Client: How does a small protein grip a surface rich in glycine, with few large side chains to hold? My target is an acyltransferase from Actinomycetes.

Target sequence: MGAFTVIDGSGGLEIGRGCDISSGVQIYTHSSARRCVSARAYDQVDREPVVIGDHVFIGAGAIVNMGVTIGDHSVIASGAVVTSDVPAYSIVAGVPGRVIGTVDLSTPEDPEFRSVRGA

Starting minibinder: SSYSVTLIDADGNETELEPVQDPDDPNIYIVDDKKVDVEIDVKTGSVDVDFLKGPYILILRRLQ

The predicted pose of the binder on its target:
Amino acid sequence: MGAFTVIDGSGGLEIGRGCDISSGVQIYTHSSARRCVSARAYDQVDREPVVIGDHVFIGAGAIVNMGVTIGDHSVIASGAVVTSDVPAYSIVAGVPGRVIGTVDLSTPEDPEFRSVRGA
Amino acid sequence: SSYSVTLIDADGNETELEPVQDPDDPNIYIVDDKKVDVEIDVKTGSVDVDFLKGPYILILRRLQ
Repeated sequence: MGAFTVIDGSGGLEIGRGCDISSGVQIYTHSSARRCVSARAYDQVDREPVVIGDHVFIGAGAIVNMGVTIGDHSVIASGAVVTSDVPAYSIVAGVPGRVIGTVDLSTPEDPEFRSVRGA
Repeated sequence: SSYSVTLIDADGNETELEPVQDPDDPNIYIVDDKKVDVEIDVKTGSVDVDFLKGPYILILRRLQ
């Protein structure tokens, strides 16, 4: 059994134009975590929408948590776990995901990824 | 290689959706359904989602 991709629309999901969702990506719009840890004293599944803008690249094996908005032209690095909103033109990596760079499209035919080291 | 594409509704019912090869690109398979429109690049596993309407979960699995 090979890698699989999960695209969870149960809590609401918008994906813009021109997005590339790589192998093994998991996008969630629900969580039973509070139901589980409360031993069902809280007996509901939480649902929060995910919004992914236009021209977003989501690298292999990344996980997007419920309630996150990812801005246009952003890159989610392979294996990242996105737990908070991502501004447009951002590069996010790691667990938990954090902005590590920006996407420079001032010359669109020669796009550039810039580190936040100078930010 | 082939992909299994499963649509899970709010009641937990599973529907298997059949990917159809793009006549212009042998590496691209398309699932075109009322609720979901996706393209799968079977060499890479990359997915392009045009839409997923309603409270559904879509699972794409490579079968070898």

Consultant: Such a surface offers backbone groups for hydrogen bonding, and the starting binder pairs with the target's Ala3, Thr5, Ile7, Gly9 and Ile21. All structures and outcomes here are inferred by computation, not measured.

Client: True or false: Leu17Glu/Asp32Lys/Tyr56Lys/Ile59Thr weakens the binder.

Consultant: True, predicted binding is far weaker, with no reliable placement on the target. Tyr56 had a backbone bond to the target's Gly9, Ile59 only grazed the target, and the others made no lasting contact. No single change can be blamed.

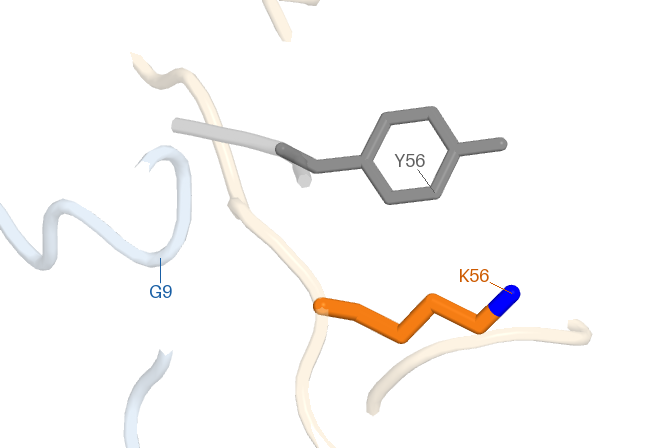
Tyr56Lys is overlaid on the earlier pose near Gly9, with the old side chain gray, the new orange and target residues blue. Only one of the repeated predictions is pictured each time, with dashes for its possible hydrogen bonds; a bond that most other predictions lack is treated as absent in the text.

Client: Claim: Val47Ile/Phe51Glu/Gly54Met/Pro55Glu binds better than the starting design. Agree or disagree?

Consultant: Agree, it is predicted to bind better and becomes the running best. Ile47 keeps its backbone bond to the target's Ile21 and adds packing on Thr5. Met54 covers the target's Ile7, Gly9 and Leu13, bonding to Leu13's backbone. Glu51 and Val49 gain backbone bonds, while Glu55 loses proline's packing on the target's Ser10. More pairing and nonpolar burial plausibly help, though the changes share the credit.

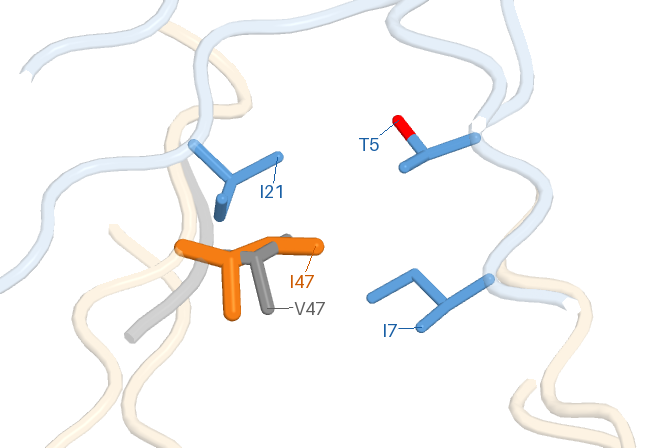
Val47Ile is shown with the target's Thr5, Ile7 and Ile21.

Client: Does Ile57Val/Leu58Phe/Leu60Asn/Arg61Lys strengthen binding?

Consultant: No, modelled binding gets much weaker, and no convincing complex emerges. Ile57 and Arg61 rested on the target's Asp8, Ser10 and Phe4, while Leu58 and Leu60 paired with its Ile7 and Thr5. Altering so much of one binder strand may unsettle that pairing.

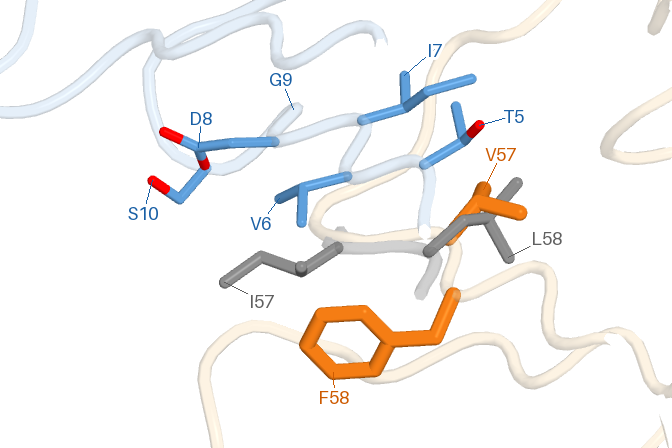
Ile57Val and Leu58Phe appear beside target residues Thr5 through Ser10.

Client: Is Ile47Asn worth synthesizing for tighter binding?

Consultant: No, it is expected to bind far worse, and its position on the target becomes uncertain. Ile47 packed against the target's Thr5 and paired with Ile21. Asparagine is polar and less suited to strands, and either property could matter.

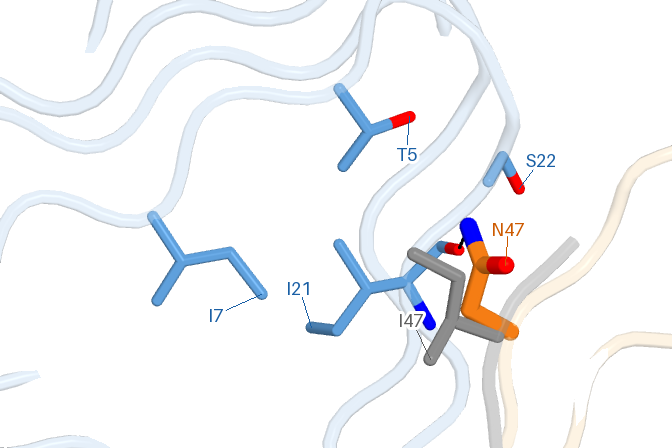
Ile47Asn is shown near the target's Thr5, Ile7, Ile21 and Ser22.

Client: Can you tell me whether Gly45Tyr/Glu51Tyr/Lys53Met/Gln64His improves or worsens binding?

Consultant: It worsens predicted binding. Tyr45 gains a backbone bond to the target's Ser23, Met53 leans on Glu14 as lysine did, and His64 stays clear. Tyr51 trades its backbone bond with the target's Gly16 for packing and a hydrogen bond to Glu14, and Asp50 releases Gly18. The losses apparently outweigh the gains.

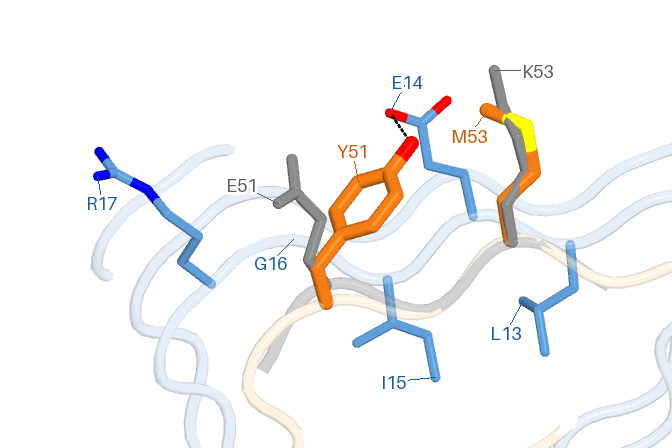
Glu51Tyr and Lys53Met appear beside target residues Leu13 through Arg17.

Client: True or false: Glu51Lys/Lys53Asp/Tyr56Leu/Ile57Thr makes a weaker binder.

Consultant: True, far weaker in the prediction. Positions 51 and 53 lose hold of the target's Gly16 and Glu14, and bonds to its Gly18 and Cys19 vanish. Leu56 keeps its bond to the target's Gly9, and Thr57 adds hydrogen bonds to Asp8 and Gly9. The charge reversals may be repelled by the target's Arg17 and Glu14.

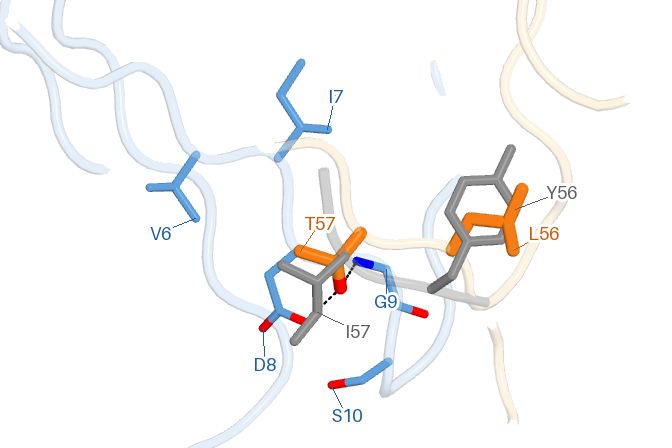
Ile57Thr and Tyr56Leu appear beside target residues Val6 through Ser10.

Client: Claim: Arg61Gln beats the running best. Agree or disagree?

Consultant: Disagree; computed binding is about equal, so Arg61 stays. Both side chains lie against the target's Phe4, suggesting this contact needs no positive charge.

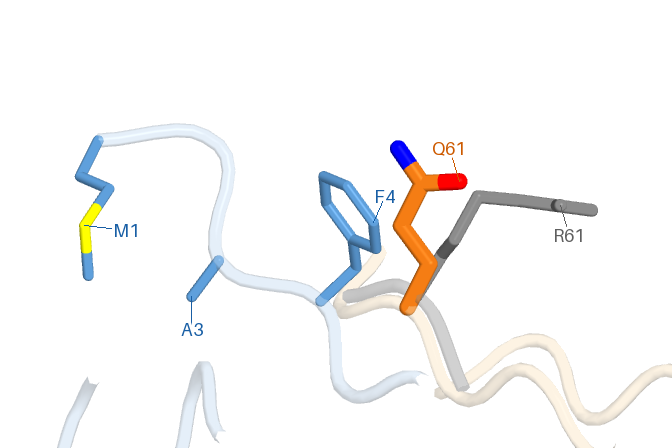
Arg61Gln is shown with the target's Met1, Ala3 and Phe4.

Client: Does Ser46Thr/Asp50Tyr/Leu52His/Lys53Val strengthen binding?

Consultant: No, predicted binding gets weaker. Thr46 gains packing on the target's Ser22, but Tyr50 loses the bond to Gly18, His52 gives up leucine's grip on Ile15, and Val53 only brushes Glu14. Val49 and Glu51 lose backbone bonds too, so this stretch seems to peel away.

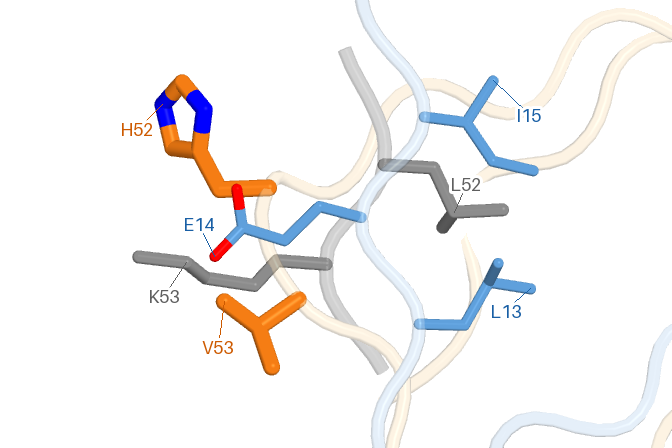
Leu52His and Lys53Val are shown with the target's Leu13, Glu14 and Ile15.

Client: Is Asp48His worth making if I want tighter binding?

Consultant: Yes, likely worth it: predicted binding is far stronger, and this is the new running best. Asp48 sat close to the target's Asp20, negative against negative. Histidine instead hydrogen-bonds to Asp20 and the Cys19 backbone, and packs on Gly18. Replacing repulsion with attraction probably explains the gain.

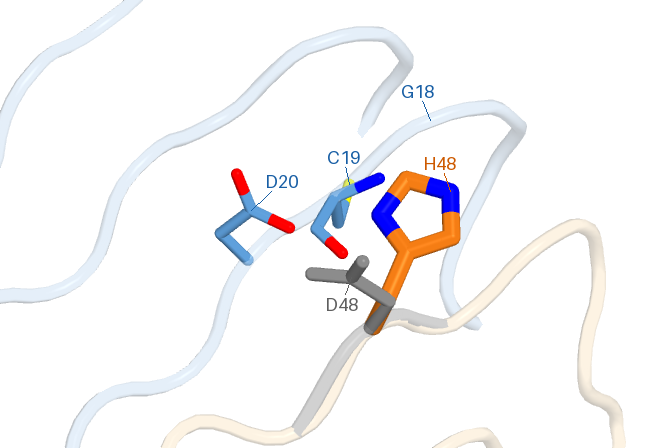
Asp48His is shown with the target's Gly18, Cys19 and Asp20.

Client: Does Leu60Tyr improve or worsen binding?

Consultant: It greatly worsens modelled binding. Tyrosine keeps the backbone bond to the target's Thr5 and even adds packing there, so the contacts don't explain the drop.

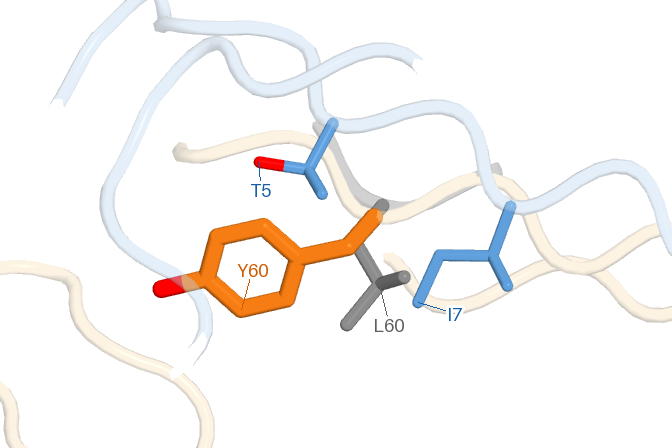
Leu60Tyr is shown with the target's Thr5 and Ile7.

Client: True or false: Asp50Thr/Glu51Ser/Leu60Ile/Gln64Val weakens binding.

Consultant: True, the prediction is much weaker. Thr50 loses the bond to the target's Gly18. In the running best, Glu51 pairs with the target's Gly16 and forms a salt bridge with Arg17; serine does neither. Ile60 still pairs with the target's Thr5, and position 64 had only fleeting contact. The lost polar bonds are plausible causes, though not isolated.

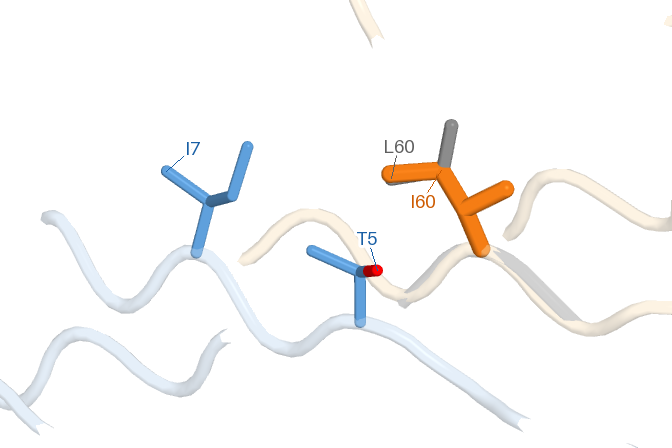
Leu60Ile is shown with the target's Thr5 and Ile7.

Client: Claim: Ser46Val/Leu52Phe/Leu60Val/Gln64Arg outdoes the running best. Agree or disagree?

Consultant: Disagree; it is expected to bind far worse. Val46 gains packing on the target's Asp20, Phe52 and Val60 keep their contacts with Ile15 and Thr5, and Arg64 stays out of touch. These contacts offer no clear cause.

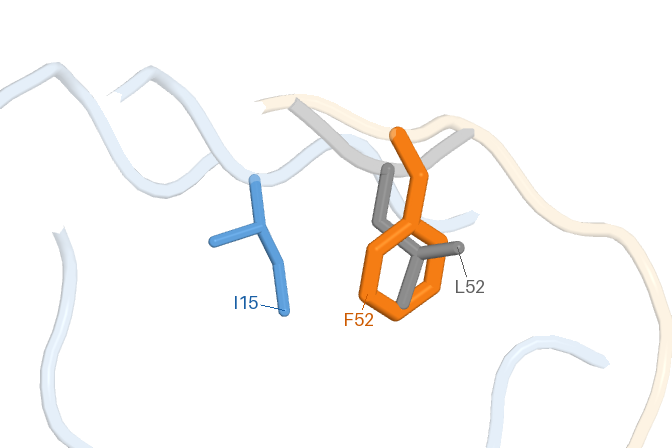
Leu52Phe is shown with the target's Ile15.

Client: Does Ile57His strengthen binding?

Consultant: No, computed binding gets far weaker. Isoleucine packed on the target's Asp8 and Ser10. Histidine keeps Asp8 and hydrogen-bonds to it, but leaves Ser10, and Glu51's salt bridge disappears. Nonpolar fit may matter more here than an added bond.

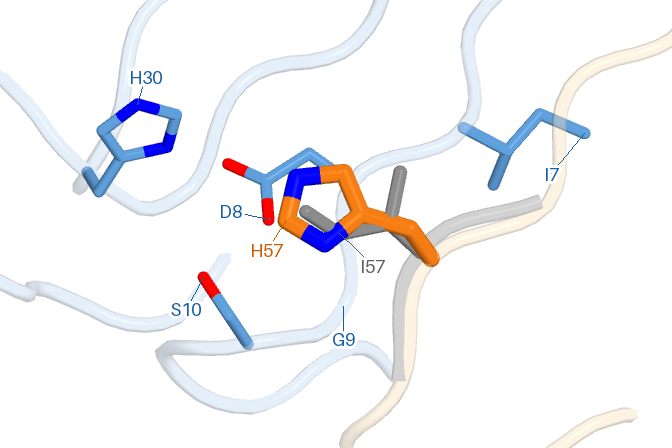
Ile57His appears with target residues Ile7 through Ser10, and His30.

Client: Is Asp50Gln worth synthesizing?

Consultant: No, it is predicted to bind worse. The bond to the target's Gly18 backbone goes, as does Glu51's hold on Gly16 and Arg17, despite new packing by Val49 and Leu52. The short aspartate may position its neighbor.

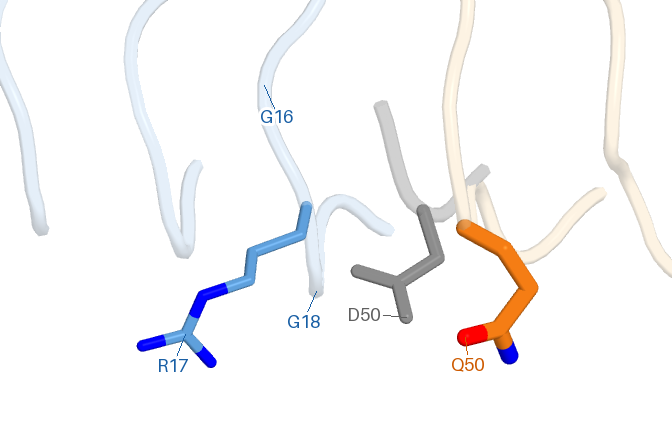
Asp50Gln is shown with the target's Gly16, Arg17 and Gly18.

Client: Would Glu51Met/Leu52Trp/Met54Leu/Leu60Ile improve or worsen binding?

Consultant: It worsens predicted binding sharply. Met51 still touches the target's Gly16 and Arg17 but cannot form the salt bridge. Trp52 keeps the target's Ile15 and also reaches Ile7, while Leu54 and Ile60 preserve their contacts. The lost charge pair may contribute, but so may replacing Leu60.

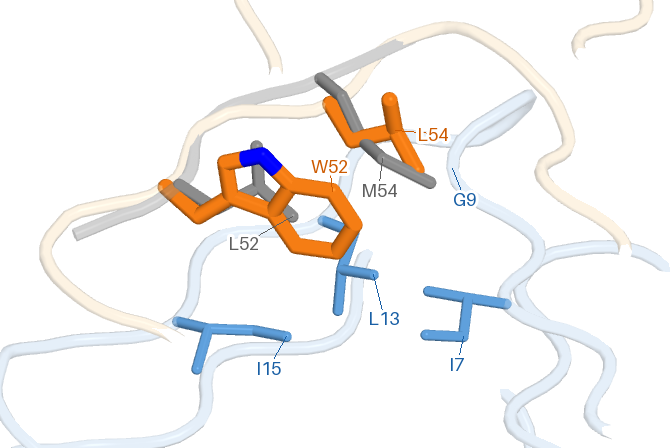
Met54Leu and Leu52Trp are shown with the target's Ile7, Gly9, Leu13 and Ile15.

Client: True or false: Ile47Ser makes a weaker binder.

Consultant: True, it is modelled as far weaker. Serine keeps the backbone bond to the target's Ile21 but loses the packing on Thr5. As with asparagine, the result suggests this position needs nonpolar bulk.

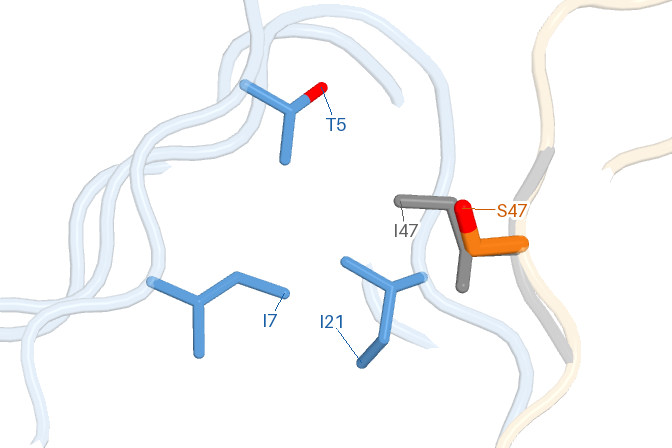
Ile47Ser is shown with the target's Thr5, Ile7 and Ile21.

Client: Which design is best overall?

Consultant: The one carrying Val47Ile/Asp48His/Phe51Glu/Gly54Met/Pro55Glu, predicted to bind far better than the start, with a confidently modelled interface.

Final sequence: SSYSVTLIDADGNETELEPVQDPDDPNIYIVDDKKVDVEIDVKTGSIHVDELKMEYILILRRLQ

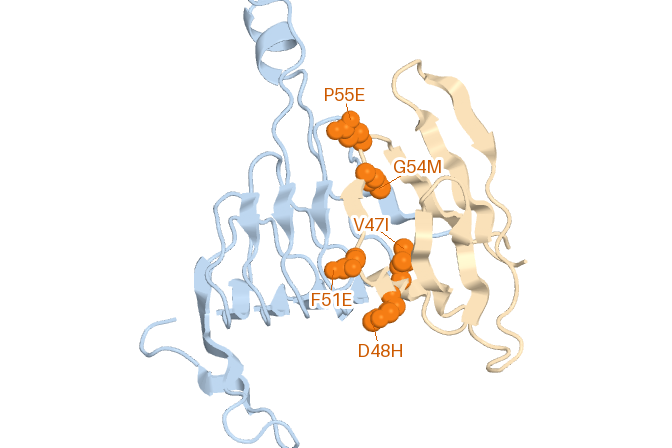
The final complex has the target in pale blue, the binder in pale orange and the changed side chains as orange spheres.

Client: So what does this target want?

Consultant: The predictions favor extensive backbone pairing: binder residues 47 to 54 along the target's Leu13 to Ile21, and 56 to 62 along its Ala3 to Gly9. They favor nonpolar isoleucine at 47 and 57, against the target's Thr5 and Asp8. Leu52 and Met54 cover the target's Ile15, Ile7 and Leu13, though neither was varied alone. Among polar contacts, they favor histidine at 48 facing the target's Asp20, aspartate at 50 for its Gly18 backbone, and probably glutamate at 51 for its Arg17. Position 61 accepts arginine or glutamine against the target's Phe4.

Avoid a negative charge at 48 and polar replacements at 47 or 57. Keep Leu60, since every variant replacing it fares far worse in the predictions, although only tyrosine was tried alone. An added contact is no guarantee of better predicted binding.